# A nanobody against Dinoroseobacter polyphosphate kinase

The surface this nanobody covers on polyphosphate kinase from Dinoroseobacter combines a helical stretch of hydrophobic and acidic residues with neighboring strands and loops rich in aromatic rings. Every structure and binding effect described here is computed, and nothing has been measured.

Target sequence: MKALRAFCAVSWLAPAWVAAASLPAFAHPHIFIDAGATLVFDEEGRLGAVRIVWAYDSLFSLVVVEERGLDPDFDGVLEPGEAEQLSGFDMNWIEGFAGDSYLLAGGAEVPLTRPLEYDAAYEEGRVVSTHLRALETRVAVGAEPVILQIYDPTYYTSYEIDLPVRLENAPEGCVAEVYVPDPEAASEQLVAALQEFAGSDDPLFEDDFPAVGDLFAHEVRVTCGP

Starting nanobody: EVQLVESGGGLVQPGGSLRLSCTASGMDFSDYPTGWYRQAPGNQRELAATINTGGTINYADSVKGRFTISRDKNTVYLQMNSLKPEDTAVYYCHLLFMGPGGMEFFYWGQGTQVTVSS

Structure prediction before any mutation:
């Protein structure tokens, strides 16, 4: 009888199984948003505002529509008056919420106003909202990138910048590019952060979930130059 | 398509017990805060019992010690013991969705009637 004990790759299976078992017990994220942005320049060629588009996933869109008593017909189109009832549904932010949009210039955060000029629509089974945020201090854009990050620090909401990104009234030589973090590197950092945190199978784990959302931040990087 | 279907309601004598179930199609209950609200005739809908994703439970004072909420992947339960006529209501299960900025969105079932005989 051959002894199979010596060929039980316990160390081989155990390391892989332990790495897989290190995933959090809670499912995150819970909402998926496709995002777009328009970077709005003023007449002096400075960045003055950003207009944000949020296209919500179909499950969350269904929840919003049904909570408001709206009833798309068979072709998934709300009546015109019904669609207008969506405006502002997602704009009554709690105190301290930063809007999941962050603007960086020279490595420093540029404060944004509360949402302005907001609206919403229902398109092909999805709720799509827009809002404008002004920069509290206008920013000249040169060769060093000005960065718009779109992310939820708690990773409850996952954002992808895969809707159009535009420049409005930008000087000649301005370019906007979308940056996506390396998913493998982000996943490794997430696992490391959770292992440091999750010495705890505690019922309060969800309330103490680490703020790792920036690991997955999509960015718009804007440069202007001759 | 997501539907919440309550069951287990009915007529019961005071002091009796009922077990309510709420089954979701197309989703996992453990991924969302969930629970039970109730609405008696002429009253506002009120919380009975809730459980968040981390397993933290909240009961209304009027049901503490008599009602027990639990769940699995597809079903949330409400065990109701020592029932009183005041517990007569339509019982609704729900899922709680949080939007950006802390906006809460409730997704409700159709409700199940509980009648404690008078």
């Amino acid at each position: 009888m051959k002894a199979l004990r010596a060929f039980c790759a316990v160390s081989w299976l155990a390391p892989a199984w332990v790495a897989a078992a290190s995933l959090p017990a809670f499912a995150h994220p819970h909402i998926f948003i496709d995002a777009g942005a328009t970077l709005v320049f003023d007449e002096e060629g400075r960045l003055g505002a950003v207009r944000i588009v949020w296209a919500y996933d179909s499950l969350f869109s269904l929840v919003v529509v049904e909570e408001r008593g709206l009833d798309p017909d068979f072709d998934g189109v709300l009546e015109p008056g019904e669609a207008e009832q969506l405006s502002g549904f997602d704009m009554n932010w709690i105190e301290g919420f930063a809007g999941d949009s962050y603007l960086l210039a020279g490595g420093a955060e540029v404060p944004l106003t509360r949402p302005l000029e907001y609206d919403a629509a229902y398109e092909e089974g999805r709720v799509v909202s827009t809002h404008l945020r002004a920069l509290e201090t206008r920013v000249a854009v040169g060769a060093e990138p000005v960065i718009l990050q779109i992310y939820d620090p708690t990773y409850y909401t996952s954002y992808e910048i895969d809707l159009p990104v535009r420049l409005e009234n930008a000087p000649e030589g301005c370019v906007a590019e979308v940056y996506v973090p390396d998913p493998e590197a982000a996943s490794e950092q997430l696992v490391a952060a959770l292992q440091e945190f999750a010495g705890s199978d505690d019922p309060l784990f969800e309330d103490d979930f680490p703020a790792v959302g920036d690991l997955f931040a999509h960015e718009v990087r804007v440069t202007c130059g001759p | 398509e997501v539907q919440l279907v309550e069951s287990g309601g009915g007529l019961v004598q005071p002091g009796g017990s009922l077990r309510l179930s709420c089954t979701a199609s197309g989703m996992d209950f453990s991924d969302y805060p969930t629970g039970w609200y109730r609405q008696a005739p002429g009253n506002q809908r009120e919380l009975a019992a809730t459980i968040n994703t981390g397993g933290t439970i909240n009961y209304a004072d009027s049901v503490k010690g008599r009602f027990t909420i639990s769940r699995d992947k597809n079903t949330v339960y409400l065990q109701m013991n020592s029932l009183k006529p005041e517990d007569t209501a339509v019982y609704y299960c729900h899922l709680l969705f949080m939007g950006p900025g802390g906006m809460e969105f409730f997704y409700w079932g159709q409700g199940t009637q509980v009648t404690v005989s008078s």

Numbering runs sequentially along each chain, without an antibody numbering scheme.

At the start, the binder's CDR3 loop makes most of the contacts, with its F97, F105 and Y107 along the target's helical stretch and its P100 among target aromatics. Outside CDR3, binder V2 and M27 touch target L59, and binder D31 has a backbone hydrogen bond with target H30. Each candidate is made from the best design so far and compared with it.

## G to L at position 54

What happens when this CDR2 glycine becomes leucine?

Result: Predicted binding is about the same, and the change is not kept. The glycine only grazes target P203, whereas leucine reaches target F26, F205 and E206. Elsewhere, binder M103 trades target N92 for Y56, F60 and F89, while binder V2 loses target L59 and binder F105 loses target F89. These gains and losses may cancel.

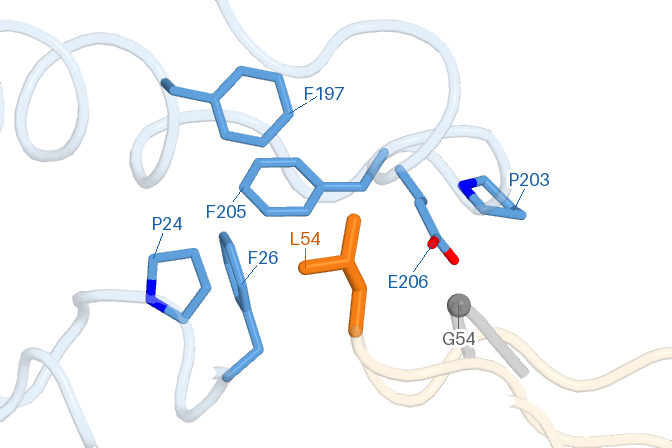
G to L at position 54, with the old side chain in gray, the new one in orange and target residues, including F26, P203, F205 and E206, in blue. Dashes in these pictures mark polar contacts in a single prediction; the text counts only contacts that most of the models share.

## T to Y at position 53

How does an aromatic ring fare at the neighboring CDR2 position?

Result: The candidate scores level with the best design so far, so threonine stays. It has only a glancing contact with target E206, while tyrosine lies against target H30 and Y156. Binder M103 again shifts partners, and binder V2 and F105 lose the same contacts as before, perhaps offsetting what the ring adds.

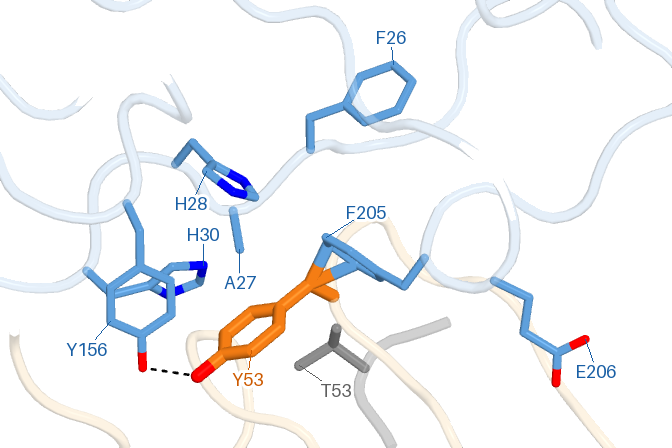
T to Y at position 53, with target H30, Y156 and E206.

## G to L at position 101

What does leucine do in place of this CDR3 glycine?

Result: The predicted effect is strongly negative, and the change is dropped. Binder G101 forms a backbone-to-backbone hydrogen bond with target I94, but with leucine the nanobody cannot be placed reliably. Such a close approach may leave little room for a side chain, or may require a backbone shape that glycine adopts most easily.

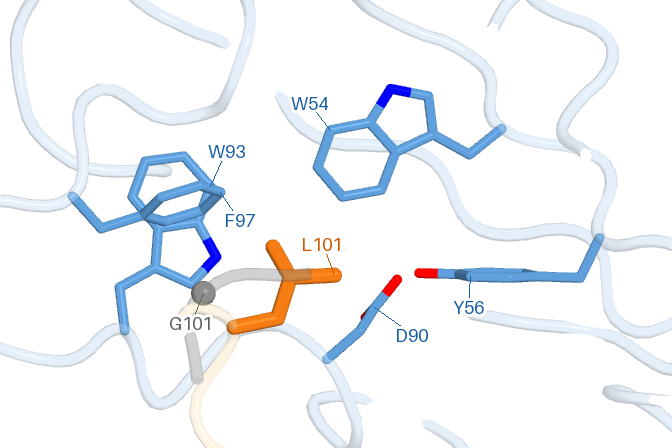
G to L at position 101, with target W54, Y56, D90, W93 and F97.

## G to S at position 99

How does another CDR3 glycine respond to serine?

Result: This change is predicted to strengthen binding, and it is carried forward. Glycine only brushes target I31 and F60, while serine rests against F60. Binder P100 also gains target I33, and binder M103 gains target D90. A small side chain may fill spare room and steady the loop.

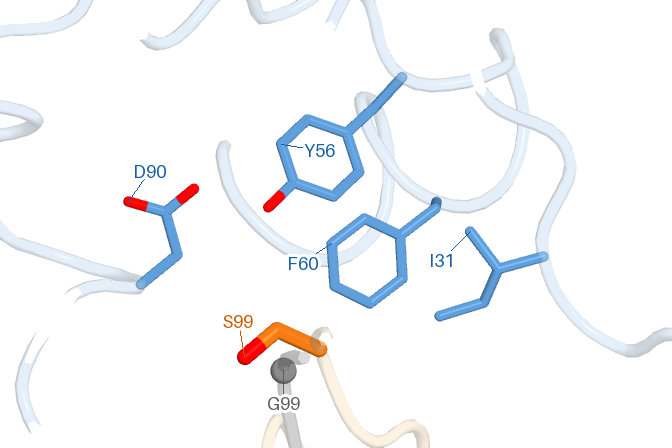
G to S at position 99, with target I31, Y56, F60 and D90.

## F to V at position 97 and P to I at position 100

What follows when both CDR3 residues become branched aliphatics?

Result: By the model, the candidate is far less likely to bind, and neither change is kept. Binder F97 had covered target L59, F60 and V63, and binder P100 had nestled against target I33, W54, Y56 and F97. No dependable binding position remains. Valine has less reach than phenylalanine and isoleucine lacks proline's rigidity, so either could be responsible.

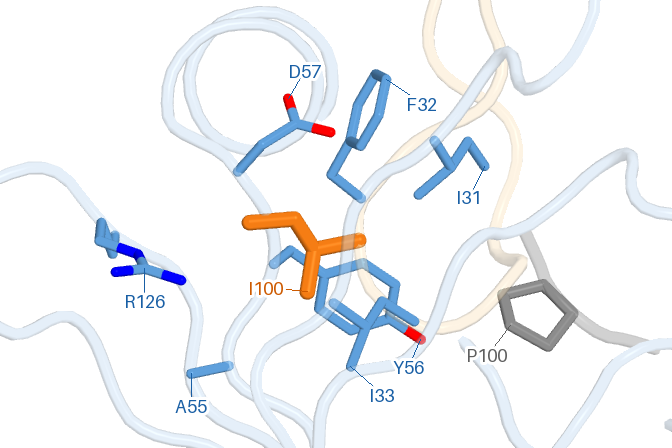
P to I at position 100, with the variant laid onto the earlier design's pose near target I31, I33 and Y56.

## M to Q at position 103 and Y to F at position 107

What is the effect of adding an amide and removing a hydroxyl in CDR3?

Result: The pair is computed to be favorable, and both changes join S99 in the best design so far. Methionine had touched target D90 and N92; glutamine stays against N92 and hydrogen-bonds to its backbone. Tyrosine had met target L62, V63 and E66, whereas phenylalanine holds only V63. Binder S99 also slips from target F60, and binder P100 from target I33. The new hydrogen bond might help, but this candidate cannot separate the two changes.

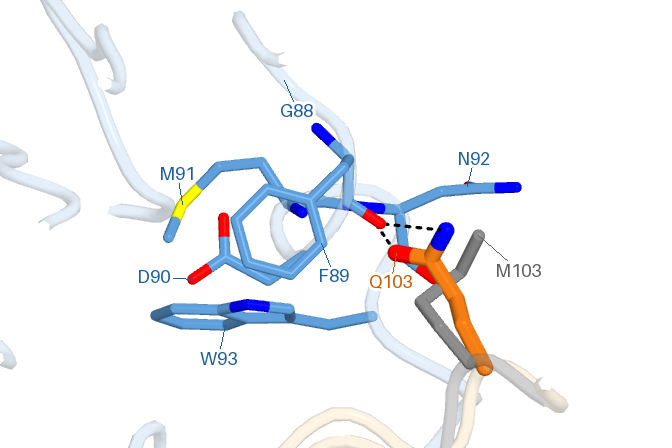
M to Q at position 103, with target F89, D90, N92 and W93.

## F to I at position 97 and S to H at position 99

How does CDR3 take an aliphatic at one position and a ring at the other?

Result: The candidate scores far below the best design so far and is set aside. Its placement is uncertain, so the new contacts are unknown. Isoleucine may fail to replace the ring's coverage of target L59, F60 and V63. Alternatively, histidine may be too large where serine just skims target I31, F60 and D90.

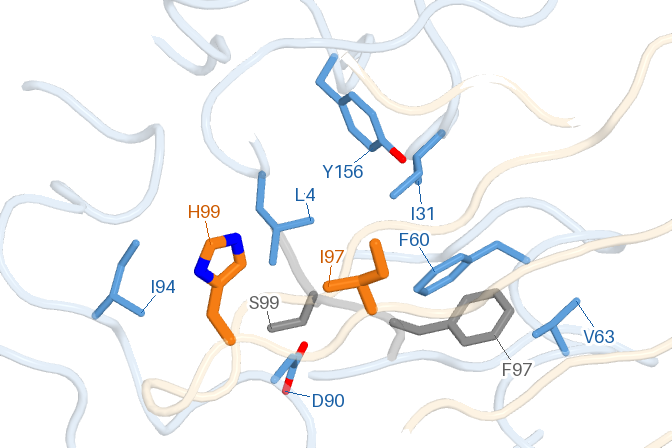
F to I at position 97 and S to H at position 99, with target I31, F60, V63 and D90.

## F to S at position 105

What happens when this CDR3 aromatic becomes small and polar?

Result: The change is predicted to weaken binding, so phenylalanine stays. Its ring sits against target F60, V64, E67 and F89. Serine instead hydrogen-bonds to E67, the nanobody shifts, and binder S99 regains target F60. The polar bond probably cannot repay the loss of buried hydrophobic surface.

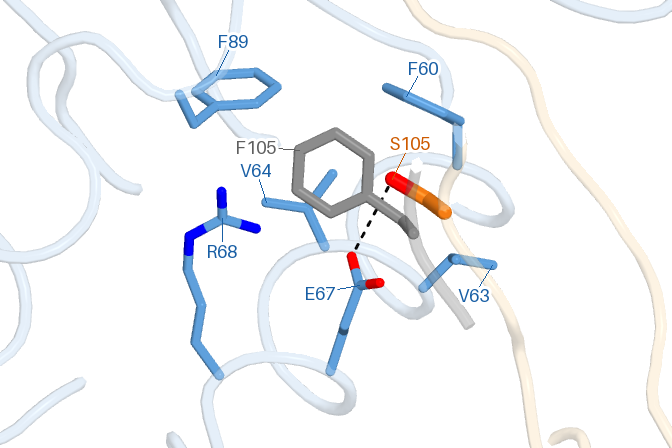
F to S at position 105, with target F60, V64, E67 and F89.

## M to R at position 98 and G to H at position 101

What do two large polar residues do in CDR3?

Result: The pair is computed to be highly unfavorable and is discarded. Binder M98 had lain against target Y156, also bonding to it through the backbone, and binder G101 had bonded to target I94. The model now finds no convincing placement. Losing the glycine could be enough, as it is with leucine, so arginine's own effect is unknown.

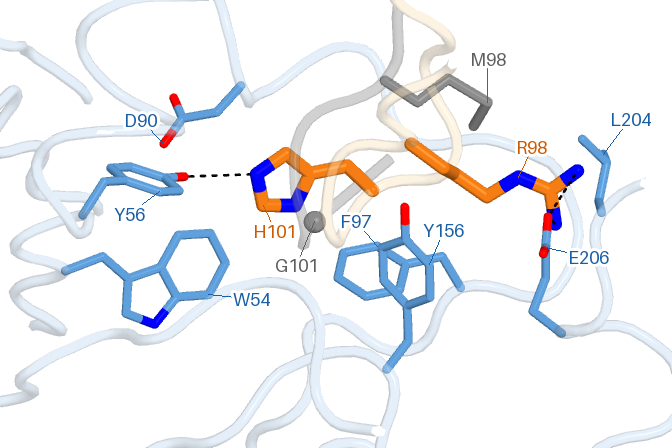
M to R at position 98 and G to H at position 101, with target W54, Y56, D90 and Y156.

## L to F at position 96 and F to Y at position 97

How do these adjacent CDR3 positions respond to slightly larger side chains?

Result: The predicted effect is large and negative, and neither change is retained. Either residue at binder position 96 only grazes target Y156. Tyrosine keeps target L59, F60 and V63 and adds I31. The nanobody shifts, bringing binder T53 to target H30 and binder F105 to target V63. These contacts do not explain the drop, though a hydroxyl in a hydrophobic patch or crowding by F96 might.

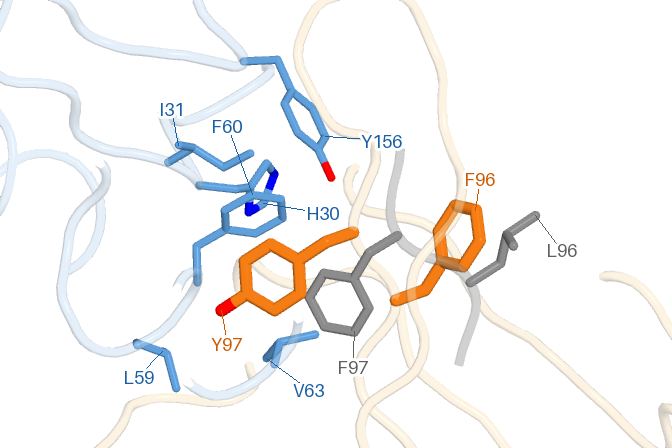
L to F at position 96 and F to Y at position 97, with target I31, L59, F60, V63 and Y156.

## Q to I at position 103

What if this CDR3 amide gives way to a hydrophobic side chain?

Result: The candidate is about equally likely to bind, by the model, and glutamine is retained. Isoleucine loses the hydrogen bond to target N92 but touches both D90 and N92. Binder S99 recovers target F60, and binder P100 recovers target I33. The hydrogen bond therefore seems replaceable by close packing.

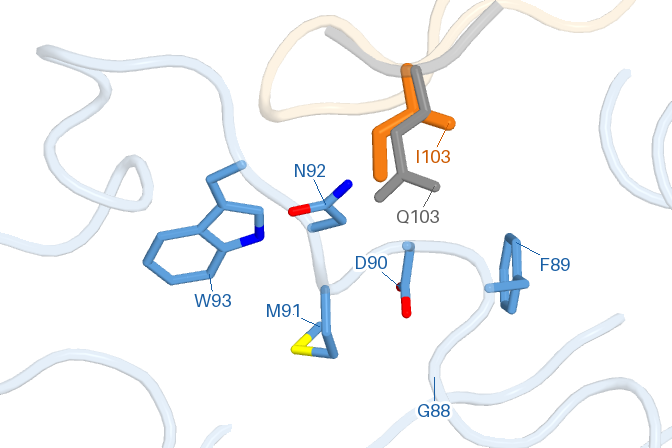
Q to I at position 103, with target F89, D90, N92 and W93.

## G to V at position 54

How does valine fare at this CDR2 position?

Result: The predicted effect is roughly neutral, and glycine stays. Here it lightly brushes target F205, while valine has no lasting contact with the target. Together with the leucine candidate, this suggests a tolerant position at the rim of the interface.

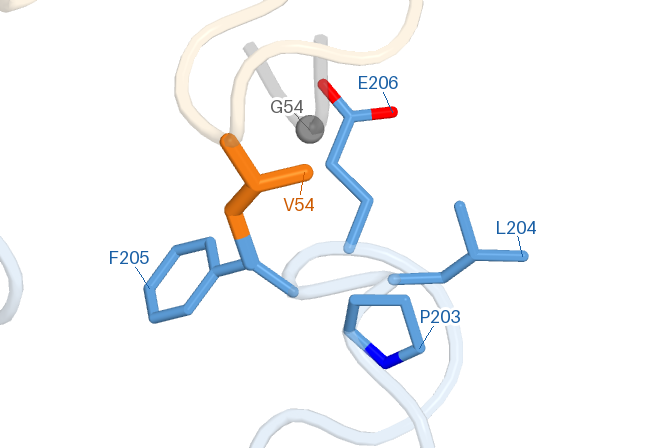
G to V at position 54, with target P203, L204, F205 and E206.

## S to V at position 99 and P to M at position 100

What comes of putting these two hydrophobic residues in the middle of CDR3?

Result: The pair is predicted to weaken binding greatly and is not adopted. Serine had lightly touched target I31, F60 and D90, and proline had sat against target W54 and Y56. The candidate has no reliable placement. Branched valine may crowd the loop, or flexible methionine may fail to hold its turn.

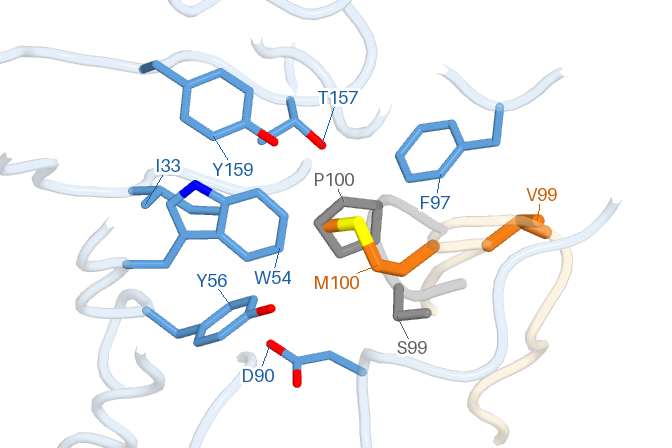
S to V at position 99 and P to M at position 100, with target I33, W54, Y56 and D90.

## G to R at position 101

What does a long, positively charged residue do here in CDR3?

Result: This candidate scores far below the best design so far, so glycine remains. The nanobody cannot be positioned with confidence, leaving no evidence of the backbone bond to target I94. Hydrophobic leucine and charged arginine fare alike, which points to size or backbone geometry more than to side-chain chemistry.

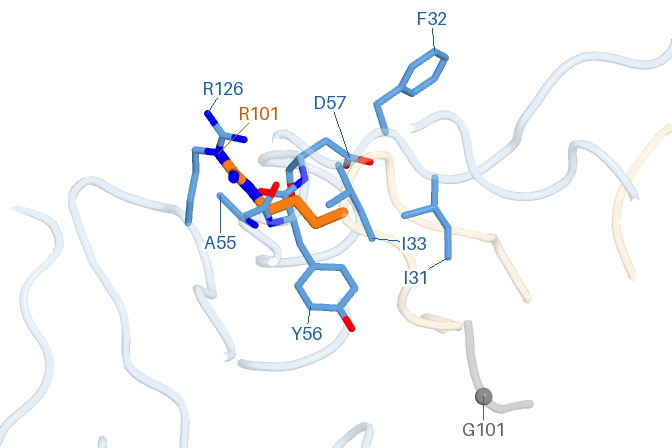
G to R at position 101, with the variant laid onto the earlier design's pose near target I31, I33, Y56 and D57.

## P to H at position 33

What happens when this CDR1 proline becomes histidine?

Result: The predicted effect is positive, and the change is kept. Neither residue makes lasting contact with the target, so direct contacts do not explain the gain. Elsewhere, binder E1 meets target L62, binder T53 meets target H30, and binder S99 returns to target F60. Replacing proline may let the loops settle differently.

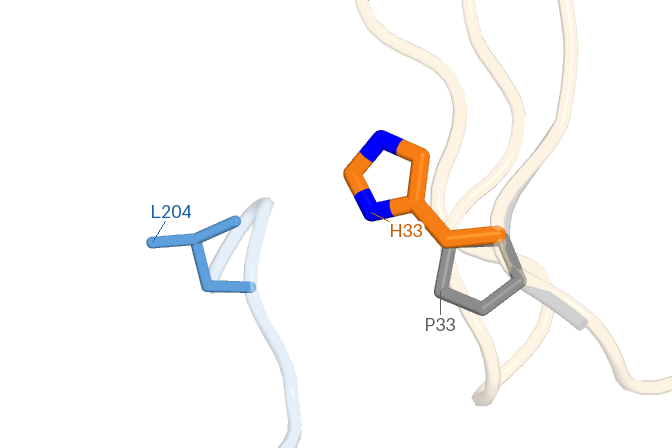
P to H at position 33, with the old binder laid onto the new pose near target L204.

## The final design

The best design overall carries H33, S99, Q103 and F107. It scores far above the starting nanobody, and its interface is predicted with confidence.

Final sequence: EVQLVESGGGLVQPGGSLRLSCTASGMDFSDYHTGWYRQAPGNQRELAATINTGGTINYADSVKGRFTISRDKNTVYLQMNSLKPEDTAVYYCHLLFMSPGGQEFFFWGQGTQVTVSS

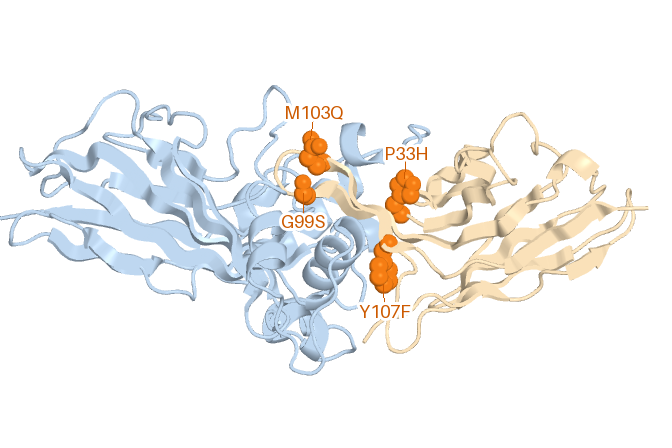
The whole final complex, with the target in pale blue, the binder in pale orange and side chains that differ from the start as orange spheres.

## What this target wants from a binder

The predictions favor hydrophobic rings along the target's helical stretch: binder F97 over L59, F60 and V63, binder F105 over F60, V64 and F89, and binder F107 beside L62, V63 and E66. The evidence is clearest at position 105, since positions 97 and 107 change only alongside others.

They also favor a compact CDR3 turn, with small S99 against target F60, P100 against target W54, Y56 and F97, and G101 bonded to the backbone of target I94. Binder M98 supports this turn at target Y156. Position 103, beside target N92, accepts glutamine or isoleucine. Outside CDR3, histidine is preferred to proline at position 33, apparently indirectly, while the larger residues tried at 53 and 54 bring no predicted gain.

The predictions argue against bulky residues at binder position 101 and against trading the ring at 105 for a small polar group. Replacing binder F97 or P100, or enlarging S99, also looks risky, although that evidence comes entirely from paired changes.